User: The target is arylesterase from Sphingomonas.

Target sequence: MTVATPLILAFGDSLVAGYGLAPTDSFPTQLERRLRSEYPQAQVLNAGVSGNTTADALGRLPRVLSALPARPDLAVVQIGANDVLRGIAPDRTRANLDAMLTEFARCGIPVLLATLEPPAFLRARTSAYLGIHAEVAARHGAAIASFFPAGVLGRADMALFDRVHPNARAIAAVVTHMLPAIEQALRQRSGGAMAA

Starting minibinder: GKEKVKELILKTAKQGDKVTATGKKDDIKKLLAIAKEFYDEVVRLNPSFEAQKKEFESIAKDMLAGTSEITPEELIFIVGLDYPYFMQQ

The two are predicted to dock like this:
């Protein structure tokens, strides 16, 4: 019996792409390295693009999917922060996320939707978007997990010079934080979810 | 230009470290002056950032009055969100 060889698509914005990091320090590369301790041939594909909104990511999704070497066992999707920063209408963000998860479902690709939990001091910018990711994930039966562990977002020693984008140490903490949810989603990929 | 905006984000971070070390009101005032220069220059180059400048002005007013729920470190984070977005426009 051969051990399963997970193929994960990491899809999203700068947090996936590895803005300001060496390629070996990006979230997809660090996750792949960690998974290989249990799955020696695991692959994590980096489909992050810095600055992408949900509209940008939705627009390129067909090309990303058509270029895949095989159907991923899981898509880890981290997108939406740039919508907030640009003031994109929340209903447009919701519709774009819904369309993305519809397309992943059409292709038979399970989704783990990664969320950002904004600190309270960003409430003025973020309150209108609260609950959108959870709502869309629930509609599609997608798994959901926070991207950052508590105490990482907003710390200078966990960020690049801009005080916002995570440094390599912060991404290592993100991978450790997300790994249980990713592994659970991989275990459930062959069983399918019961309709609720 | 954009070179000045980059200089101002670096000065904001450096002054933020001084505010953390001292906690002094005069150091906070210097931080707010640098951040004001950042937003003035950003809006001059791209007027679509006026909403971000107005948010900063509200925070700065409260911080000077001692009523802000936003700390200097949190302000620096907000400025840091606006910087890479501006530079990509």
């Amino acid at each position: 019996m051969t051990v399963a060889t997970p193929l994960i698509l990491a899809f999203g914005d700068s947090l996936v792409a590895g803005y300001g990091l060496a390629p070996t320090d990006s979230f997809p590369t660090q996750l792949e390295r960690r998974l290989r301790s249990e799955y020696p041939q695991a692959q994590v594909l980096n489909a992050g693009v810095s600055g992408n909104t949900t509209a940008d990511a939705l627009g390129r999704l067909p090309r990303v999917l058509s270029a895949l070497p095989a159907r991923p066992d899981l898509a880890v999707v981290q997108i939406g922060a740039n919508d907030v920063l640009r003031g994109i209408a929340p209903d447009r963000t919701r519709a774009n996320l819904d369309a993305m998860l519809t397309e992943f479902a059409r292709c038979g690709i399970p989704v783990l939707l990664a969320t950002l939990e904004p600190p309270a001091f960003l409430r003025a910018r973020t309150s209108a978007y609260l609950g959108i990711h959870a709502e869309v994930a629930a509609r599609h039966g997608a798994a959901i997990a926070s991207f950052f562990p508590a105490g990482v977002l907003g710390r200078a020693d966990m960020a690049l010079f801009d005080r916002v984008h995570p440094n390599a140490r912060a991404i290592a903490a993100v991978v450790t934080h997300m790994l249980p949810a990713i592994e659970q989603a991989l275990r459930q990929r062959s069983g399918g979810a019961m309709a609720a | 230009g954009k070179e000045k905006v980059k200089e101002l984000i670096l000065k904001t971070a450096k002054q933020g470290d001084k505010v953390t070390a001292t906690g002094k009101k005069d150091d906070i005032k210097k931080l707010l002056a640098i951040a004001k220069e950042f937003y003035d220059e950003v809006v001059r180059l791209n007027p679509s950032f006026e909403a971000q400048k107005k948010e900063f002005e509200s925070i700065a007013k409260d911080m000077l009055a001692g009523t802000s729920e936003i700390t200097p470190e949190e302000l620096i984070f907000i400025v840091g969100l606006d910087y890479p977005y501006f530079m990509q426009q």

Model: All structures and binding effects discussed here are computed, not measured.

User: With threonine in place of binder Ile76 and glutamine in place of Asp82, how does binding compare with the start?

Model: It is predicted to be worse, so neither mutation stays. Ile76 originally rests against target Arg163, and Asp82 forms a salt bridge with target Arg125. Losing either could matter, but the variant cannot be placed reliably.

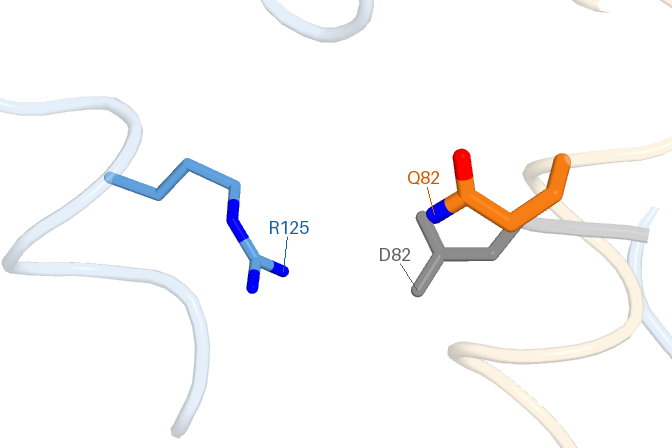
Glutamine (orange) in place of binder Asp82 (gray), with target Arg125 (blue). These views use one predicted model apiece and draw its polar contacts as dashes; the text goes by what most predictions agree on, which may be fewer bonds.

User: True or false: histidine in place of Tyr85 weakens the binder.

Model: False; predicted binding barely shifts, and tyrosine stays. Both rings lie against target Leu85 and Arg86. Histidine adds a hydrogen bond to that leucine's backbone, perhaps offset by packing lost at target Leu122 and Arg125.

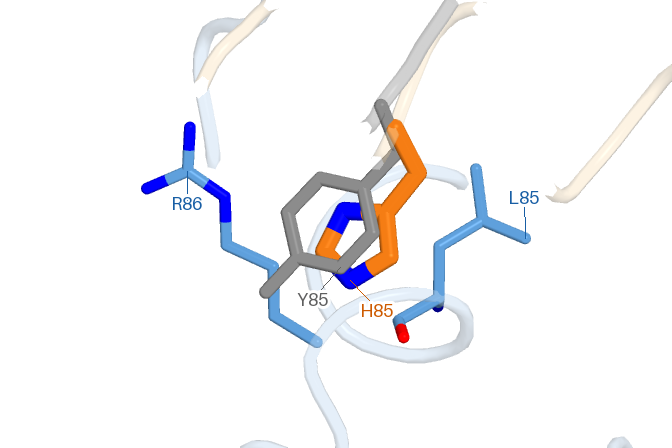
Histidine in place of binder Tyr85, with target Leu85 and Arg86.

User: How does glutamine in place of binder Glu74 affect the bound state?

Model: Its modelled stability is essentially unaltered, so glutamate remains. Both side chains meet target Phe121, suggesting that this contact does not need the charge.

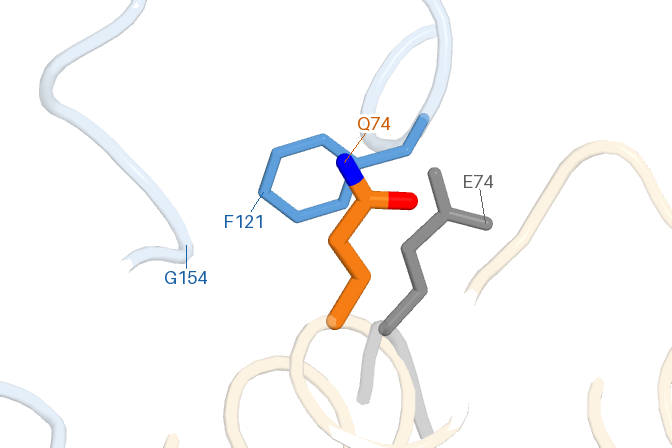
Glutamine in place of binder Glu74, with target Phe121 and Gly154.

User: I'm curious whether methionine in place of binder Glu55 holds the target more firmly.

Model: No, less firmly in the prediction, and it is dropped. Glu55 forms a salt bridge with target Arg125, which neutral methionine cannot do. That may explain the loss, though the variant's position is uncertain.

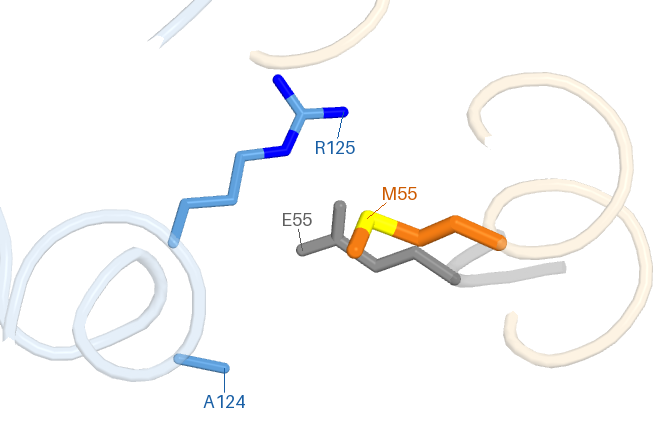
Methionine in place of binder Glu55, with target Ala124 and Arg125.

User: Does the variant with methionine in place of Gln88 bind more tightly?

Model: No, it is expected to bind about as tightly, so glutamine stays. Gln88 grazes target Tyr19 and Gly51, while methionine settles against Gly51. Elsewhere, packing is gained at target Arg163 and lost at Leu122 and Arg125.

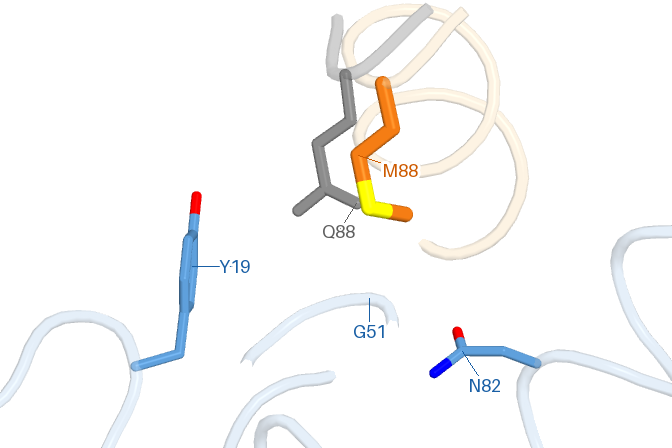
Methionine in place of binder Gln88, with target Tyr19, Gly51 and Asn82.

User: With leucine in place of Ile9, how does the binder compare with the best design so far?

Model: It is predicted to bind better, and Leu9 is carried forward. In the first helix, isoleucine has no lasting contact, whereas leucine reaches target Phe161 and Asp162. Binder Lys6 also meets Phe161, although binder Ala13 loses a backbone hydrogen bond to target Arg163. Branching farther from the backbone may help leucine fit this surface.

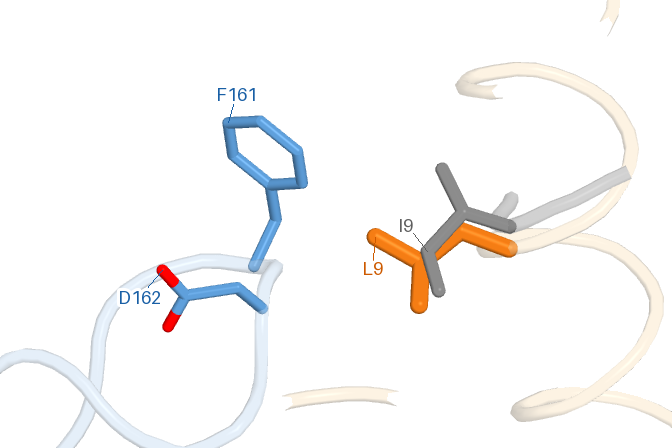
Leucine in place of binder Ile9, with target Phe161 and Asp162.

User: True or false: asparagine in place of Lys6, with histidine in place of Phe77, weakens the binder.

Model: True, predicted binding is far weaker, and both are discarded. Asparagine gives up Lys6's contact with target Phe161. Phe77, in the fourth helix, nestles among target Phe121, Leu122, Leu153, Gly154 and Val164; histidine retains only Phe121 and Val164, adding a hydrogen bond to the target's Arg163 backbone. A polar ring probably suits this greasy pocket poorly, but the trial does not separate the mutations.

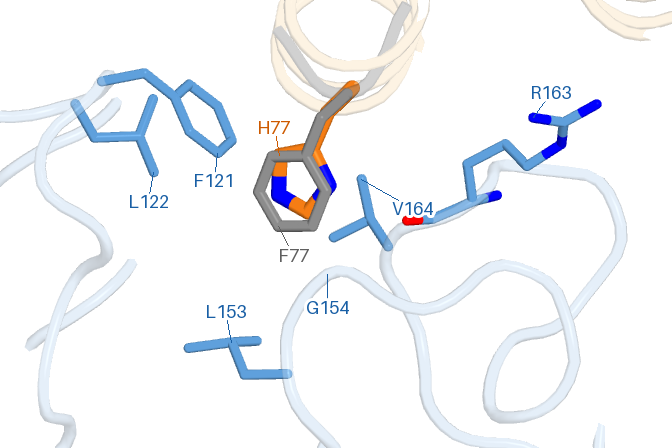
Histidine in place of binder Phe77, with target Phe121, Leu122, Leu153, Gly154, Arg163 and Val164.

User: What does alanine in place of binder Leu81 do to the bound state?

Model: It destabilises the modelled complex, so leucine stays. Leu81 presses against target Leu122 and Val164, while alanine only brushes target Leu85 and Val164. A methyl group seems too short to cover this hydrophobic patch.

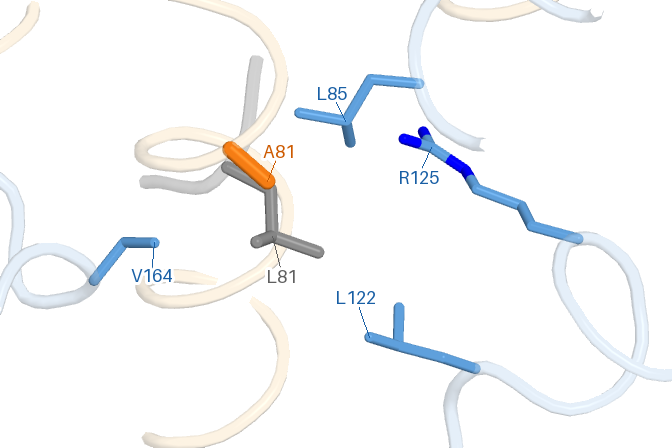
Alanine in place of binder Leu81, with target Leu85, Leu122, Arg125 and Val164.

User: Is the target held more firmly with asparagine in place of both binder Asp17 and Phe77?

Model: No, far less firmly by prediction, and neither is kept. The mutations remove the charge paired with target Arg163 and the ring filling the hydrophobic pocket. Either could be responsible, and no dependable bound structure emerges.

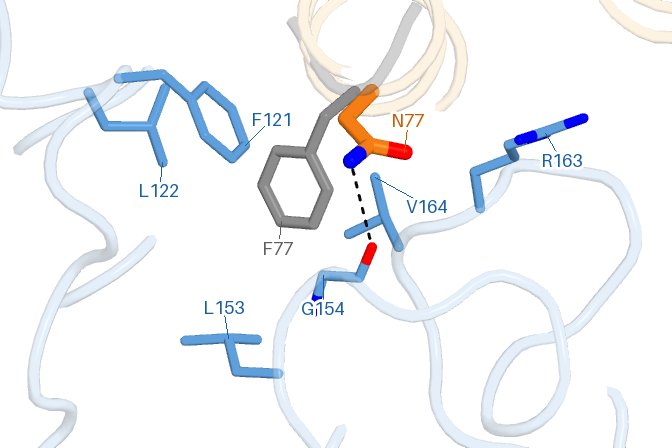
Asparagine in place of binder Phe77, with target Phe121, Leu122, Leu153 and Val164.

User: Does the binder hold more tightly with glutamine in place of Glu74 and arginine in place of Tyr85?

Model: No, computed binding is far weaker, so both are dropped. The original residues touch target Phe121, Leu85 and Arg86; the new contacts are uncertain. Glutamine alone changes little in the earlier trial, so repulsion between the new arginine and target Arg86 is plausible, though arginine is not tried alone.

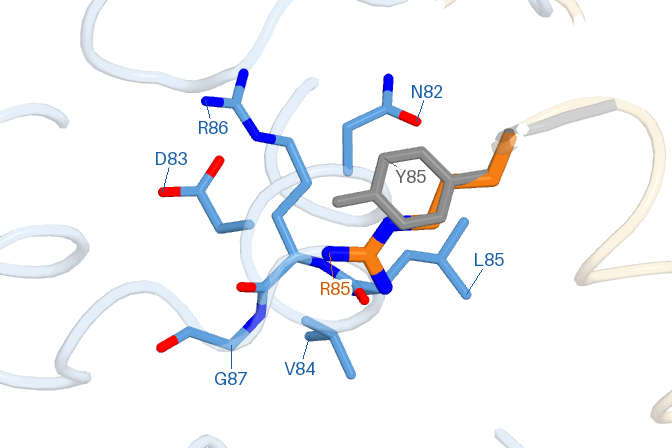
Arginine in place of binder Tyr85, overlaid on the earlier design's pose, with target Asn82, Leu85 and Arg86.

User: How does the binder compare after tryptophan in place of Ile78 and aspartate in place of Tyr85?

Model: It is predicted to bind worse than the best design so far, which stands. Tryptophan keeps Ile78's contacts with target Phe121 and Leu122 and adds Arg125. Aspartate trades tyrosine's packing against target Leu85 and Arg86 for a salt bridge with Arg86. Lost ring packing or tryptophan's bulk might outweigh these gains.

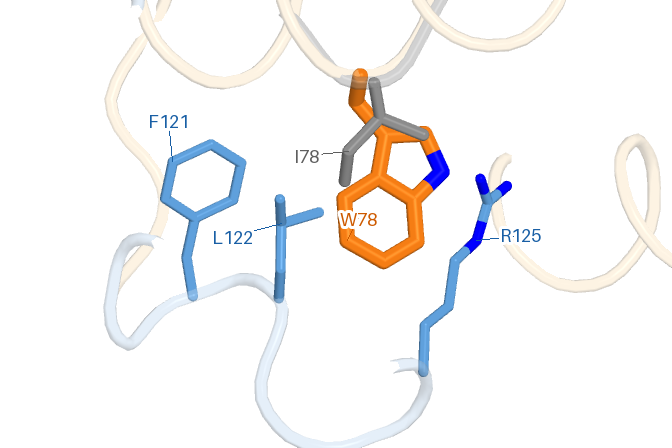
Tryptophan in place of binder Ile78, with target Phe121, Leu122 and Arg125.

User: True or false: isoleucine in place of Glu74 weakens the binder.

Model: True, it is expected to be far weaker, so glutamate stays. Glu74 lies against target Phe121, and the variant has no trustworthy placement. Since glutamine alone is tolerated, this position may need a flexible, polar side chain rather than a branched, greasy one.

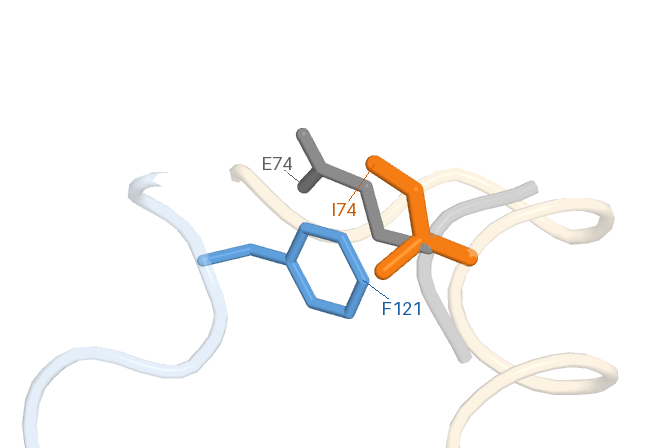
Isoleucine in place of binder Glu74, with target Phe121.

User: How would you characterise the bound state with arginine in place of binder Ile76?

Model: It is destabilised in the prediction, and isoleucine remains. Ile76 only skims target Arg163 in the best design so far. Arginine brings a second positive charge close to it, probably causing repulsion.

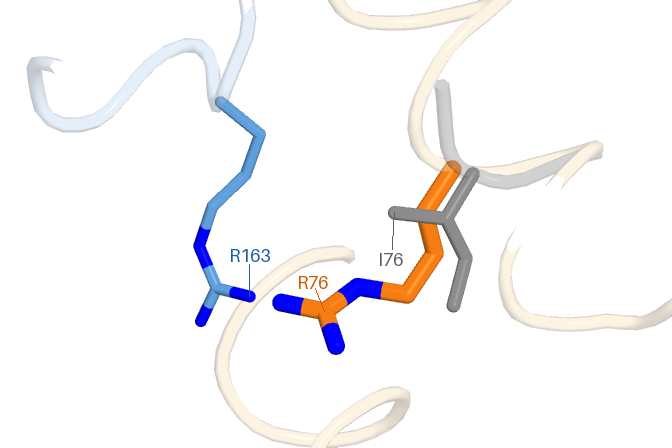
Arginine in place of binder Ile76, with target Arg163.

User: I wonder whether glutamate in place of binder Leu64 leaves the target more firmly bound.

Model: No, about as firmly by prediction, so leucine stays. Neither residue at this third-helix position keeps in contact with the target, which likely explains the indifference.

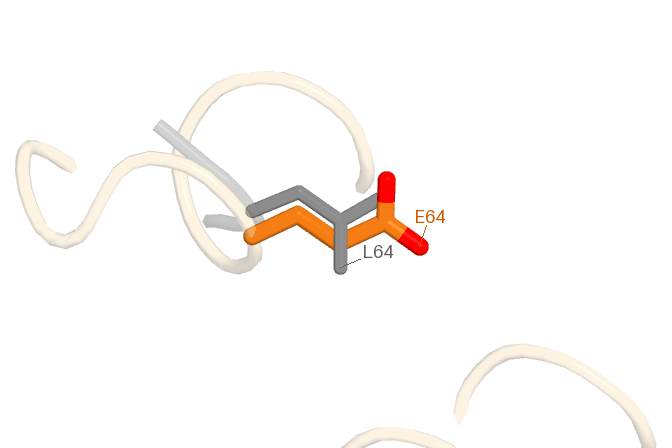
Glutamate in place of binder Leu64, with no target residue near enough to draw.

User: Does the variant with alanine in place of Val19 and histidine in place of Tyr85 bind more tightly?

Model: Yes, more tightly in the prediction, and both mutations join Leu9. Binder position 19 has no stable target contact before or after, and histidine keeps tyrosine's partners, target Leu85 and Arg86. Binder Ile76 now settles against target Arg163 and binder Leu81 against target Leu85, while binder Gln88 leaves target Ser50. Histidine alone makes little difference on the starting design, so alanine may help through a subtle repositioning, but neither earns sole credit.

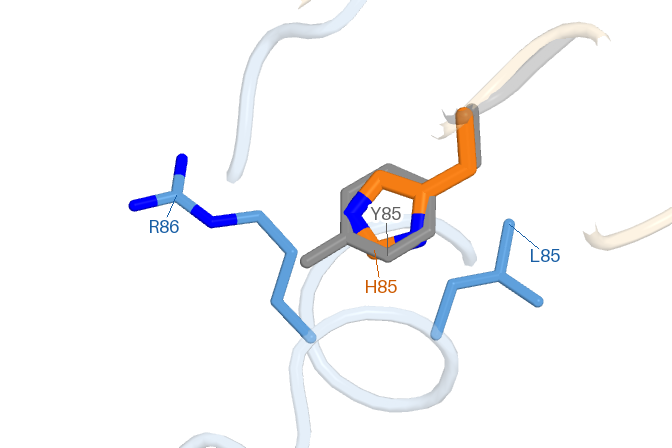
Histidine in place of binder Tyr85, with target Leu85 and Arg86.

User: With valine in place of Tyr83 and tryptophan in place of His85, how does the binder compare?

Model: Its predicted binding is comparable, and neither is adopted. Valine loses tyrosine's contact with target Phe161, and tryptophan touches target Arg86 but no longer Leu85. Elsewhere, packing is gained at target Arg163 and lost at His165. The contacts do not explain why the losses cost so little.

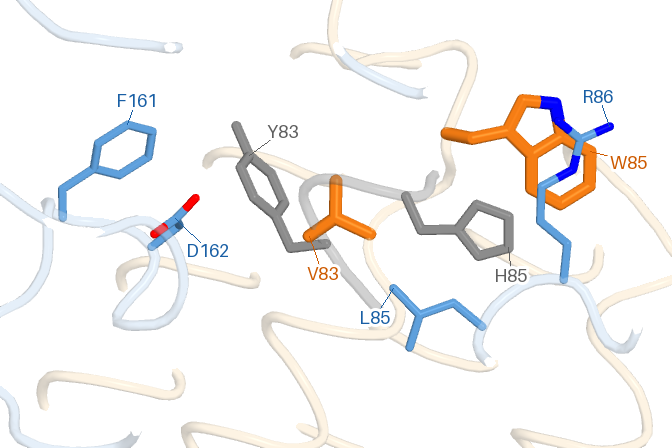
Valine in place of binder Tyr83 and tryptophan in place of His85, with target Leu85, Arg86, Phe161 and Asp162.

User: What is the impact of valine in place of binder Pro84 on the bound state?

Model: The modelled complex is greatly stabilised, and valine is kept. Proline touches target Asp162 and His165; valine retains both and adds Val164. Binder Ala13 and Tyr83 gain packing against target Arg163 and Asp162, respectively, and binder Gln88 gains a hydrogen bond to target Asn82. Valine may extend the hydrophobic contact while steadying the fourth helix with the backbone amide hydrogen that proline lacks.

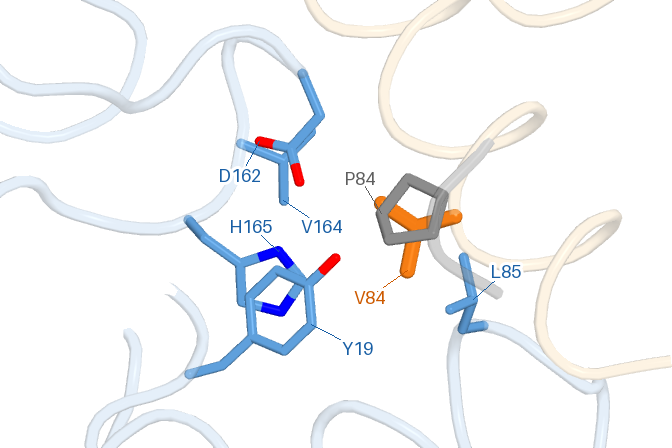
Valine in place of binder Pro84, with target Asp162, Val164 and His165.

User: Which design is best overall?

Model: The binder combining Leu9, Ala19, Val84 and His85, which is predicted to bind far better than the start.

Its sequence: GKEKVKELLLKTAKQGDKATATGKKDDIKKLLAIAKEFYDEVVRLNPSFEAQKKEFESIAKDMLAGTSEITPEELIFIVGLDYVHFMQQ

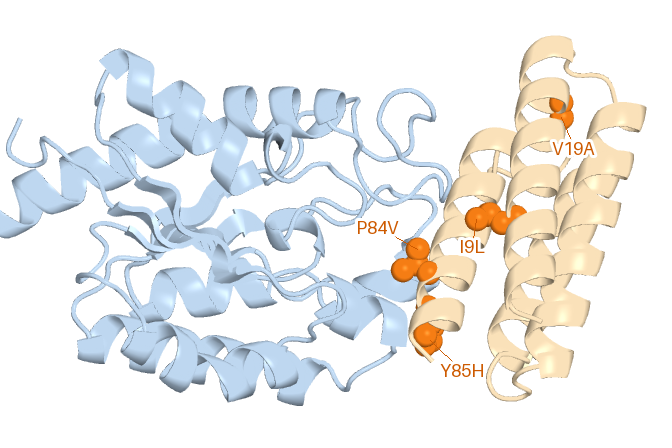
The final complex, with the target pale blue, the binder pale orange and side chains differing from the start as orange spheres.

User: What does this target want from a binder?

Model: The predictions favor a hydrophobic face on the fourth helix: phenylalanine at 77, leucine at 81 and valine at 84, together covering target Phe121, Leu122, Leu153 and Val164. On the first helix, they favor leucine at 9 against target Phe161 and Asp162.

Around that core, the preferred design pairs acids with arginines: binder Glu55 and Asp82 with target Arg125, and binder Asp17 with target Arg163, although only Glu55 is changed alone. Binder position 74 appears to suit glutamate or glutamine, and 85 an aromatic ring beside target Arg86.

The predictions argue against alanine at 81, isoleucine at 74, methionine at 55 and arginine at 76. Less certainly, since the evidence comes from paired mutations, they disfavor polar residues at 77 and charged ones at 85.